Scientist: The target is a MoaD/ThiS family protein from Pseudomonadota.

Target sequence: MKVTVKLFALLGRYLPAGALDNAAELDVDEGATPVEVIRRLNVPEAHCHLVLINGHFVPPGERGTVRLNGNDVLAIWPPVAGG

Starting antibody Fv, numbered sequentially along each chain: VH: EVQLQQSGAELVKPGASVKLSCTASGFDLKFQIMHWVKQRPEQGLEWIGRIITLVNDIKYDPKFQGKATITADTSSNTAYLQLSSLTSEDTAVYYCARFYYFSYWGQGTTLTVSS VL: DIVLTQSQKFMSTSVGDRVSVTCKASQNIGYILAWYQQKPGQSPKALIYSASNRASGVPDRFTGSGSGTDFTLTISNVQSEDLAEYFCQQDYGDPLTFGGGTKLEIK

The two are predicted to dock like this:
Amino acid sequence: MKVTVKLFALLGRYLPAGALDNAAELDVDEGATPVEVIRRLNVPEAHCHLVLINGHFVPPGERGTVRLNGNDVLAIWPPVAGG
Amino acid sequence: EVQLQQSGAELVKPGASVKLSCTASGFDLKFQIMHWVKQRPEQGLEWIGRIITLVNDIKYDPKFQGKATITADTSSNTAYLQLSSLTSEDTAVYYCARFYYFSYWGQGTTLTVSS
Amino acid sequence: DIVLTQSQKFMSTSVGDRVSVTCKASQNIGYILAWYQQKPGQSPKALIYSASNRASGVPDRFTGSGSGTDFTLTISNVQSEDLAEYFCQQDYGDPLTFGGGTKLEIK
């Protein structure tokens, strides 16, 4: 399935080559979780302060269990952006 | 139940400033992207900017840079839009909104700038 | 800026018909396109996000399709209450932009 990942502030360095602005499309396994996507992109989990799925906040304890759906938008901000 | 309640209509003179409010109920504004949108007849919808208070991320459309100031007060669950140096071009309806699956728009605030 | 073009400003249809509203983006925006309905005198209401996902509480007769640059909102079994203006909106890149709108009239 396809999802869109947006990585903000310094997290943008973890986007794959060819990403535009702060966004990249990824092909992921059905039922992938935010943690699985974060790890695949080599983003340190400690840097994932605000995590939104389609604009909805995902608390840290749910990031390993909540499942993404096709065409979901996963947006992530680090603490440094909140500065 | 989710609601976005906006402040009432404003009639102001050119050159003044105004501060519009948008109070959220049914969710915590701290964890949400809150957007502001301007609507004029014949010019349609224009995105002004957004705020995410948890990470202090505030962004504006370049054409509203210096015109608009977006702030929020998490203790009152309220977002604000301040517009400065008002002209007749600022006469519009202004909406606050959250987007995507749980999309909600406020009822809109009519601002009239008249000499 | 990413320009969204809705080439049809006005459309007329009848109750029970099927109608399609189009939106073309000036560059590839993937799936990051939303559709909004605005009835006369009301605030916009979201219908579709991420090209094809229905927002909360939206009837099945509203469907979205497309990706990249060409997007379509389809209204099946048009109802009299579908009299509204329909806008597309992208959130792929800053600034967020809206299409110019398509007014749907029910004859």

The structures and outcomes we discuss are all computed predictions, with no assay behind them.

Scientist: The first step is heavy Asp57→Phe in CDR-H2. The aspartate lies against target Trp77 and hydrogen-bonds to it. What happens?

Colleague: The variant is predicted to bind more weakly, and it has no reliable pose from which to read contacts. Phenylalanine gives up both the charge and the hydrogen-bonding oxygens, and either may matter here.

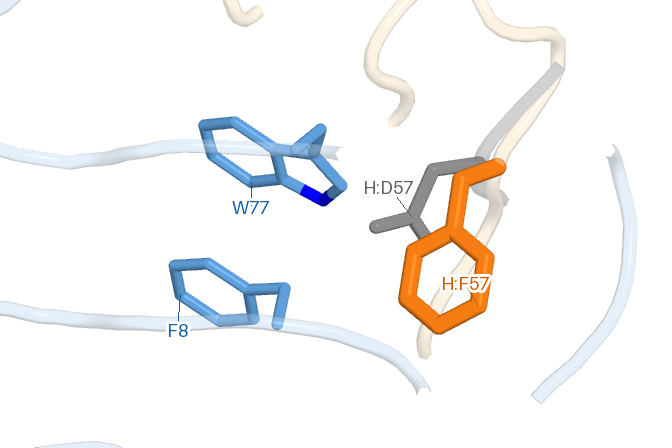
Heavy Asp57→Phe near target Phe8 and Trp77, with the old side chain gray, the new one orange and target residues blue, as in all the close-ups. Dashes in these pictures mark polar contacts in a single prediction; the discussion ignores those that don't recur across predictions.

Scientist: What about heavy Gln32→Leu in CDR-H1, where the glutamine only grazes target Gly55?

Colleague: That is predicted to be harmless, with no real gain, so the parent sequence stays. Leucine makes no lasting target contact, though light Tyr92 picks up target Ala23 and the light Asp94 backbone hydrogen-bonds to target Asp21. Position 32 seems peripheral.

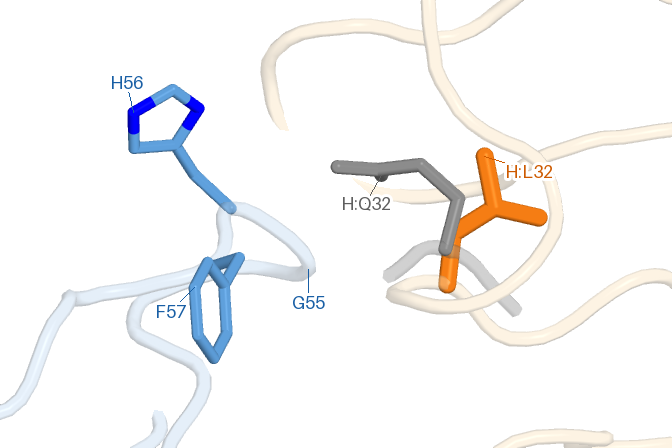
Heavy Gln32→Leu beside target Gly55, His56 and Phe57.

Scientist: Take light Gly30→Asp with light Asn53→Tyr. The CDR-L1 glycine has no stable contact, and the CDR-L2 asparagine brushes target Gly70, Asn71 and Asp72.

Colleague: Together they are predicted to be very harmful, and the pose is uncertain. Aspartate could restrict a flexible loop, or tyrosine could crowd the target, but their effects can't be separated.

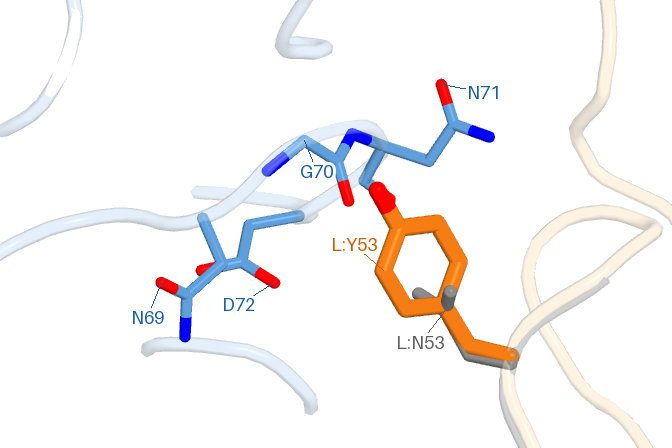
Light Asn53→Tyr, overlaid on the parent pose, with target Asn69, Gly70, Asn71 and Asp72.

Scientist: Heavy Val55 in CDR-H2 nestles against target Leu50, Trp77 and Ala81. How does Val55→Tyr fare?

Colleague: It is predicted to bind far more weakly, with no dependable placement on the target. A compact valine suits this hydrophobic patch, and I suspect an aromatic ring is too bulky for the same fit.

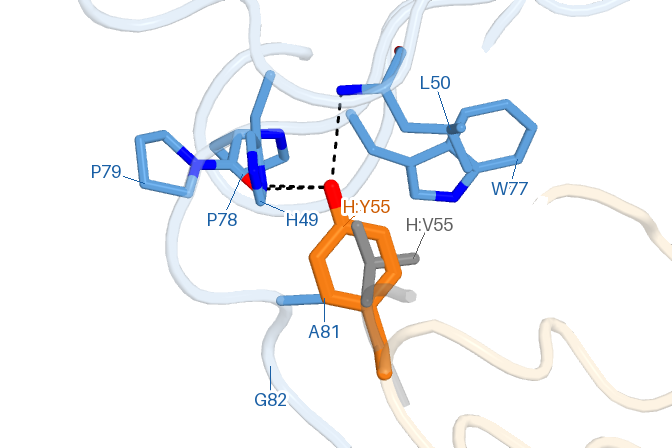
Heavy Val55→Tyr among target His49, Leu50, Trp77, Pro78, Pro79, Ala81 and Gly82.

Scientist: And light Asp91→Glu in CDR-L3? The aspartate forms a salt bridge with target Lys6, and its backbone hydrogen-bonds to the same lysine.

Colleague: The change is predicted to be harmful, and the pose is unresolved. Glutamate keeps the charge but adds a methylene, so the likely issue is reach: the shorter side chain may let backbone and carboxylate engage the lysine together.

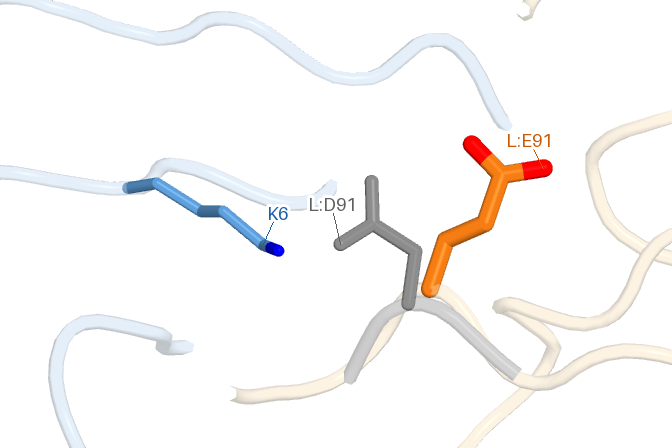
Light Asp91→Glu, overlaid on the parent pose, with target Lys6.

Scientist: In CDR-H3, heavy Tyr101 makes only glancing contact with target Asn54. What does Tyr101→Arg do?

Colleague: This one is predicted to be helpful and becomes the parent sequence. Arginine also just skims Asn54, but heavy Asn56 now meets target Val80, heavy Tyr100 meets target Gly55, and light Tyr31 meets target Thr4. The benefit may be indirect, through how the loops settle.

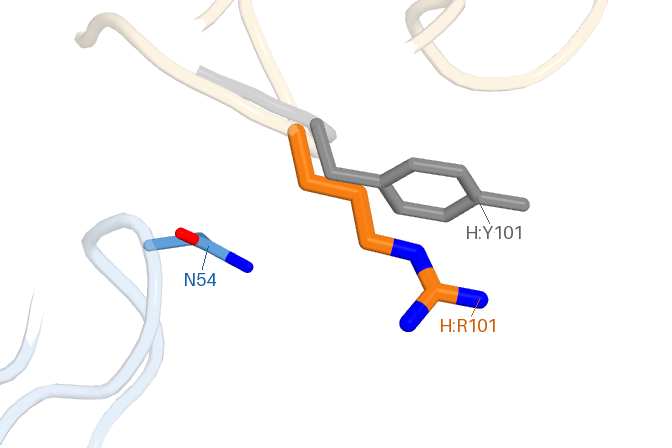
Heavy Tyr101→Arg beside target Asn54.

Scientist: Now heavy Ile33→Leu with heavy Asn56→Gly. The CDR-H1 isoleucine rests on target Leu52 and Trp77, and the CDR-H2 asparagine on target Val80.

Colleague: The pair is predicted to bind more tightly, so both changes enter the parent sequence. Leucine keeps the same hydrophobic partners, while glycine has no lasting contact. Leucine's branching might fit better, or glycine might ease the CDR-H2 turn, but neither can be credited alone.

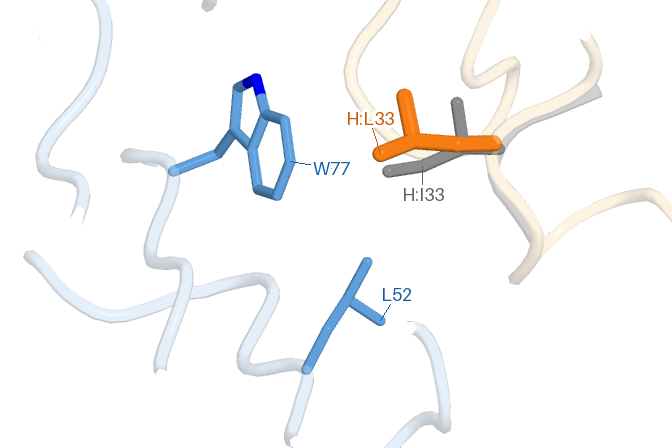
Heavy Ile33→Leu against target Leu52 and Trp77.

Scientist: Consider heavy Val55→Trp with light Gly93→Lys. The valine sits on target Leu50 and Trp77, and the CDR-L3 glycine lightly touches target Leu20 and Asp21.

Colleague: Much weaker binding is predicted, without a trustworthy pose. Tryptophan could pose the same size problem as tyrosine at heavy 55, though the lysine may contribute too.

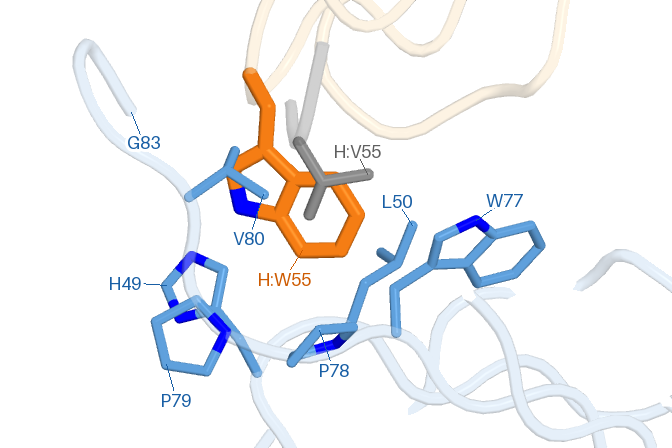
Heavy Val55→Trp among target His49, Leu50, Trp77, Pro78, Pro79, Val80 and Gly83.

Scientist: How about heavy Phe102→Gly in CDR-H3? The ring scarcely reaches target His56.

Colleague: It is predicted to be harmful. Glycine makes no lasting contact, and packing is lost elsewhere: heavy Ile52 on target Trp77, light Tyr31 on target Thr4, and light Tyr49 on target Asn54. That spread suggests the phenylalanine supports the shape of the binding site.

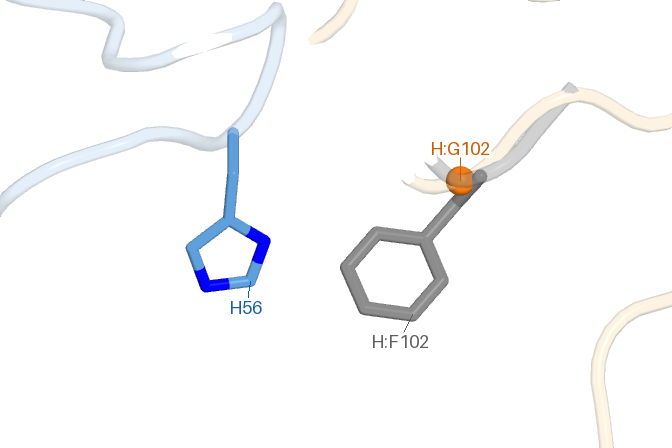
Heavy Phe102→Gly beside target His56.

Scientist: Suppose we make heavy Asp57→Asn, where the aspartate still touches and hydrogen-bonds to target Trp77.

Colleague: The variant is predicted to bind far more weakly. Yet asparagine keeps both interactions, and the visible loss is heavy Ile52 against Trp77. The contacts don't explain so large a drop. Since phenylalanine also removes the carboxylate, the charge itself may matter.

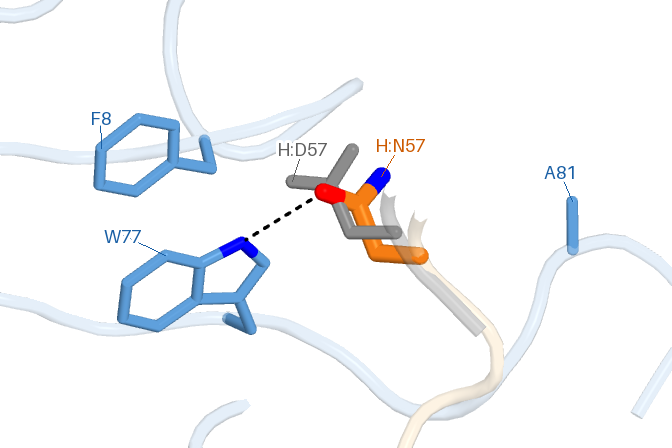
Heavy Asp57→Asn near target Phe8, Trp77 and Ala81.

Scientist: What of light Asn53→Asp? The asparagine is at the fringe of target Gly70 and Asn71.

Colleague: That is predicted to be very harmful. The new carboxylate lies near target Asp72, so repulsion is a plausible cause. Heavy Tyr100 also leaves target Val73, and light Tyr31 loses its contact with target Val3 and its hydrogen bond to the target Thr4 backbone.

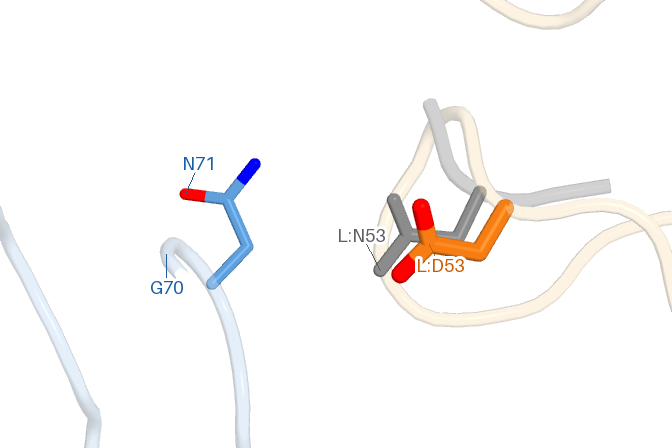
Light Asn53→Asp beside target Gly70 and Asn71.

Scientist: Light Tyr31 in CDR-L1 lies across target Val3, Thr4 and Asn71, hydrogen-bonding to the Thr4 side chain and the backbones of Thr4 and Asp72. What follows from Tyr31→Arg?

Colleague: The antibody is predicted to bind much more weakly. Arginine finds no stable partner, and the pose shifts. The flat, rigid ring probably anchors this edge of the interface in a way a flexible charged chain can't.

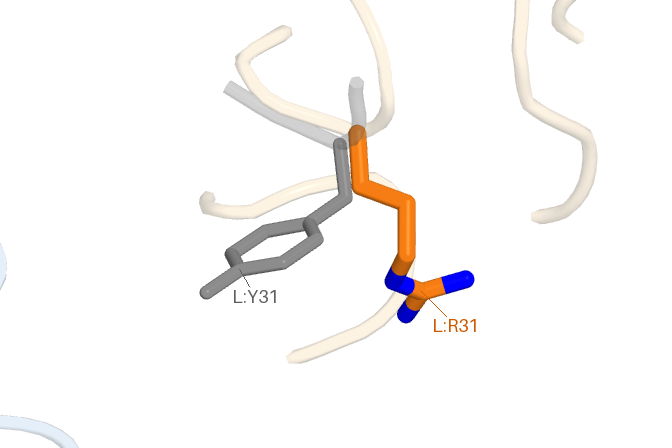
Light Tyr31→Arg with the two designs superposed and no target residue near enough to draw.

Scientist: Take heavy Asp57→Trp with light Ser52→Arg. The aspartate has its hydrogen bond and packing with target Trp77, and the CDR-L2 serine grazes target Asn71.

Colleague: The combination is predicted to be harmful. In a shifted pose, tryptophan spreads over target His49, Leu50, Trp77, Val80, Ala81 and Gly83, and arginine forms a salt bridge with target Glu25. Heavy Phe31 and Leu33 gain backbone hydrogen bonds to target Phe57 and Gly55, respectively. But heavy Leu33 leaves Trp77, and heavy Leu54 leaves His49 and Leu50. The new contacts apparently don't repay the lost packing and carboxylate, though I can't divide the blame between the changes.

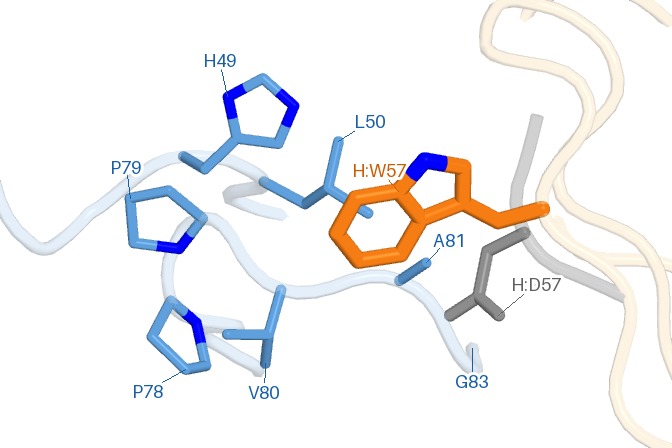
Heavy Asp57→Trp, with the designs superposed, near target His49, Leu50, Pro78, Pro79, Val80, Ala81 and Gly83.

Scientist: Light Tyr49 is a framework residue that leans on target Asn54. How does Tyr49→Asn do?

Colleague: It is predicted to bind far more weakly. Asparagine has no lasting contact, and light Tyr31 lets go of target Val3 and Thr4. Heavy Arg98 and Tyr100 gain hydrogen bonds to target His56 and Lys6, respectively, and light Ile32 reaches target Val73. These seem a poor substitute for the ring's broad surface.

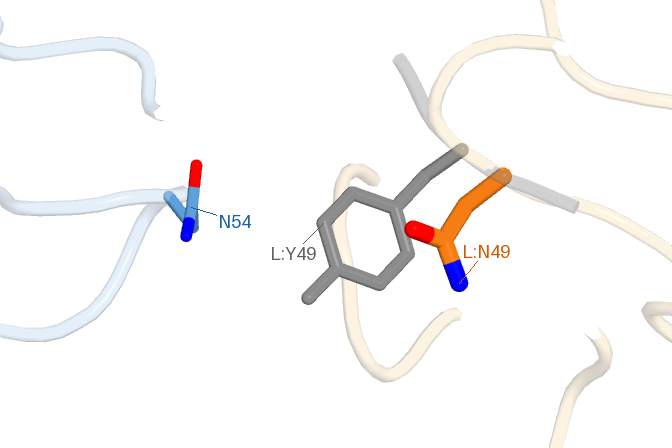
Light Tyr49→Asn beside target Asn54.

Scientist: And light Ile32→Val in CDR-L1, where the isoleucine contacts target Thr4?

Colleague: Tighter binding is predicted, and valine joins the parent sequence. It touches both Thr4 and target Val73, and light Tyr92 also reaches Thr4. Light Tyr31 gives up target Val3 and its hydrogen bonds to Thr4, so those look dispensable. Trimming a methyl group may let the surfaces nest more closely.

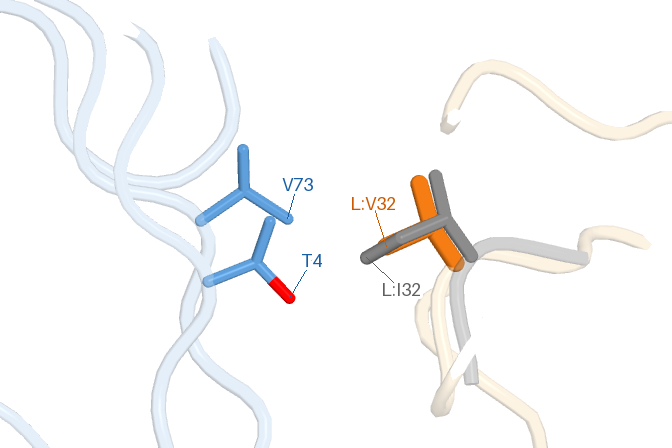
Light Ile32→Val against target Thr4 and Val73.

Scientist: What about light Gly93→Thr? The glycine just skims target Leu20 and Asp21.

Colleague: The change is predicted to be harmful, even though threonine rests on Leu20 and hydrogen-bonds to Asp21. Those contacts don't account for the result. The loop may need glycine's backbone freedom, which would also fit the earlier variant carrying lysine here.

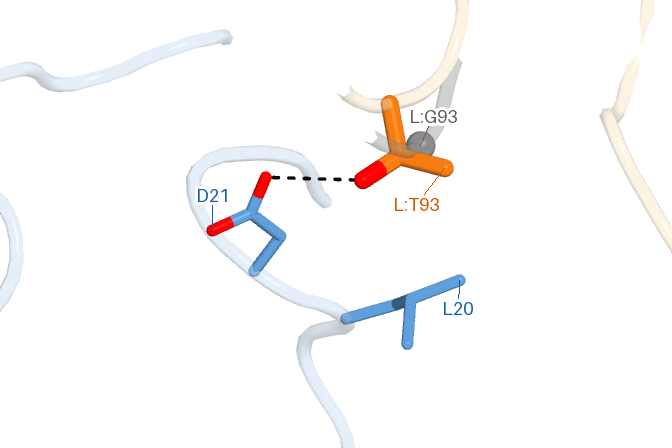
Light Gly93→Thr beside target Leu20 and Asp21.

Scientist: Consider heavy Arg50→Val with heavy Val55→His, both in CDR-H2. The arginine brushes target Phe8 and Trp77, and the valine sits on target Leu50, Trp77 and Ala81.

Colleague: This pair is predicted to bind more weakly. The new valine has no stable contact. Histidine touches Leu50, Trp77 and target Val80, and hydrogen-bonds to target His49 and the Pro78 backbone. However, heavy Asp57 loses its hold on Trp77, and heavy Ile52 leaves Leu50. Either change could be unsettling the loop.

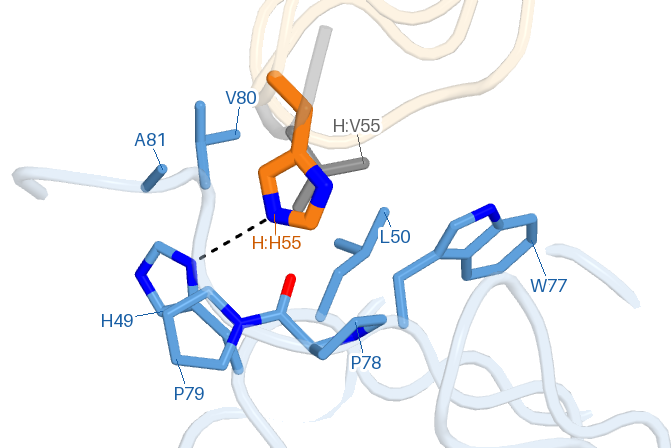
Heavy Val55→His among target His49, Leu50, Trp77, Pro78, Pro79, Val80 and Ala81.

Scientist: Light Tyr31 now lies against target Asn71. What does Tyr31→Ser do?

Colleague: It is predicted to be very harmful. Serine holds no target contact, and the antibody adopts a different pose. As with arginine, losing the ring seems to remove an anchor, and a hydroxyl alone doesn't replace it.

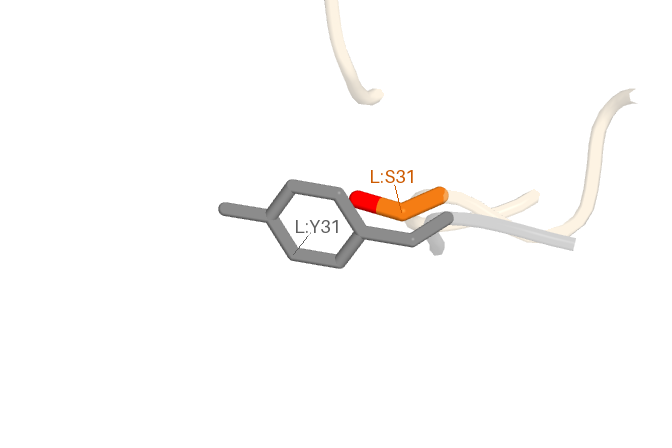
Light Tyr31→Ser with the two designs superposed and no target residue near enough to draw.

Scientist: Which design comes out best overall?

Colleague: The one carrying heavy Ile33→Leu, Asn56→Gly and Tyr101→Arg, plus light Ile32→Val. It is predicted to bind far more tightly than the starting antibody, with a confidently modelled interface.

Final sequence: VH: EVQLQQSGAELVKPGASVKLSCTASGFDLKFQLMHWVKQRPEQGLEWIGRIITLVGDIKYDPKFQGKATITADTSSNTAYLQLSSLTSEDTAVYYCARFYRFSYWGQGTTLTVSS VL: DIVLTQSQKFMSTSVGDRVSVTCKASQNIGYVLAWYQQKPGQSPKALIYSASNRASGVPDRFTGSGSGTDFTLTISNVQSEDLAEYFCQQDYGDPLTFGGGTKLEIK

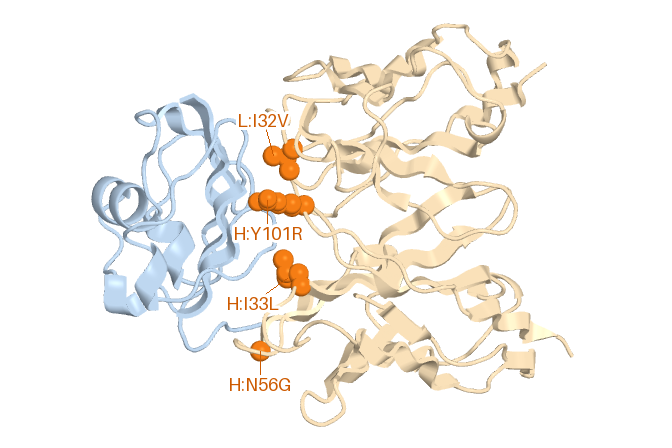
The whole final complex, with the target pale blue, the antibody pale orange and side chains that differ from the start as orange spheres.

Scientist: So what does this target want from a binder?

Colleague: The predictions favor aliphatic side chains, heavy Leu33, Ile52, Leu54 and Val55, over the patch formed by target Leu50, Leu52 and Trp77, with heavy Asp57 hydrogen-bonding to Trp77. They favor aromatic rings around target Asn54 to Phe57, from heavy Phe31, Tyr100 and Phe102 and light Tyr49, while heavy Arg101 makes a backbone hydrogen bond with Asn54. The light chain does best with Tyr31 against target Asn71, a small Val32 on target Thr4 and Val73, and the short Asp91 paired with target Lys6.

They argue against rings at heavy 55, replacing the aspartate at heavy 57 or light 91, negative charge near target Asp72, and a side chain at light 93. They also warn against stripping the rings from light 31, light 49 or heavy 102, even when their direct contacts look modest.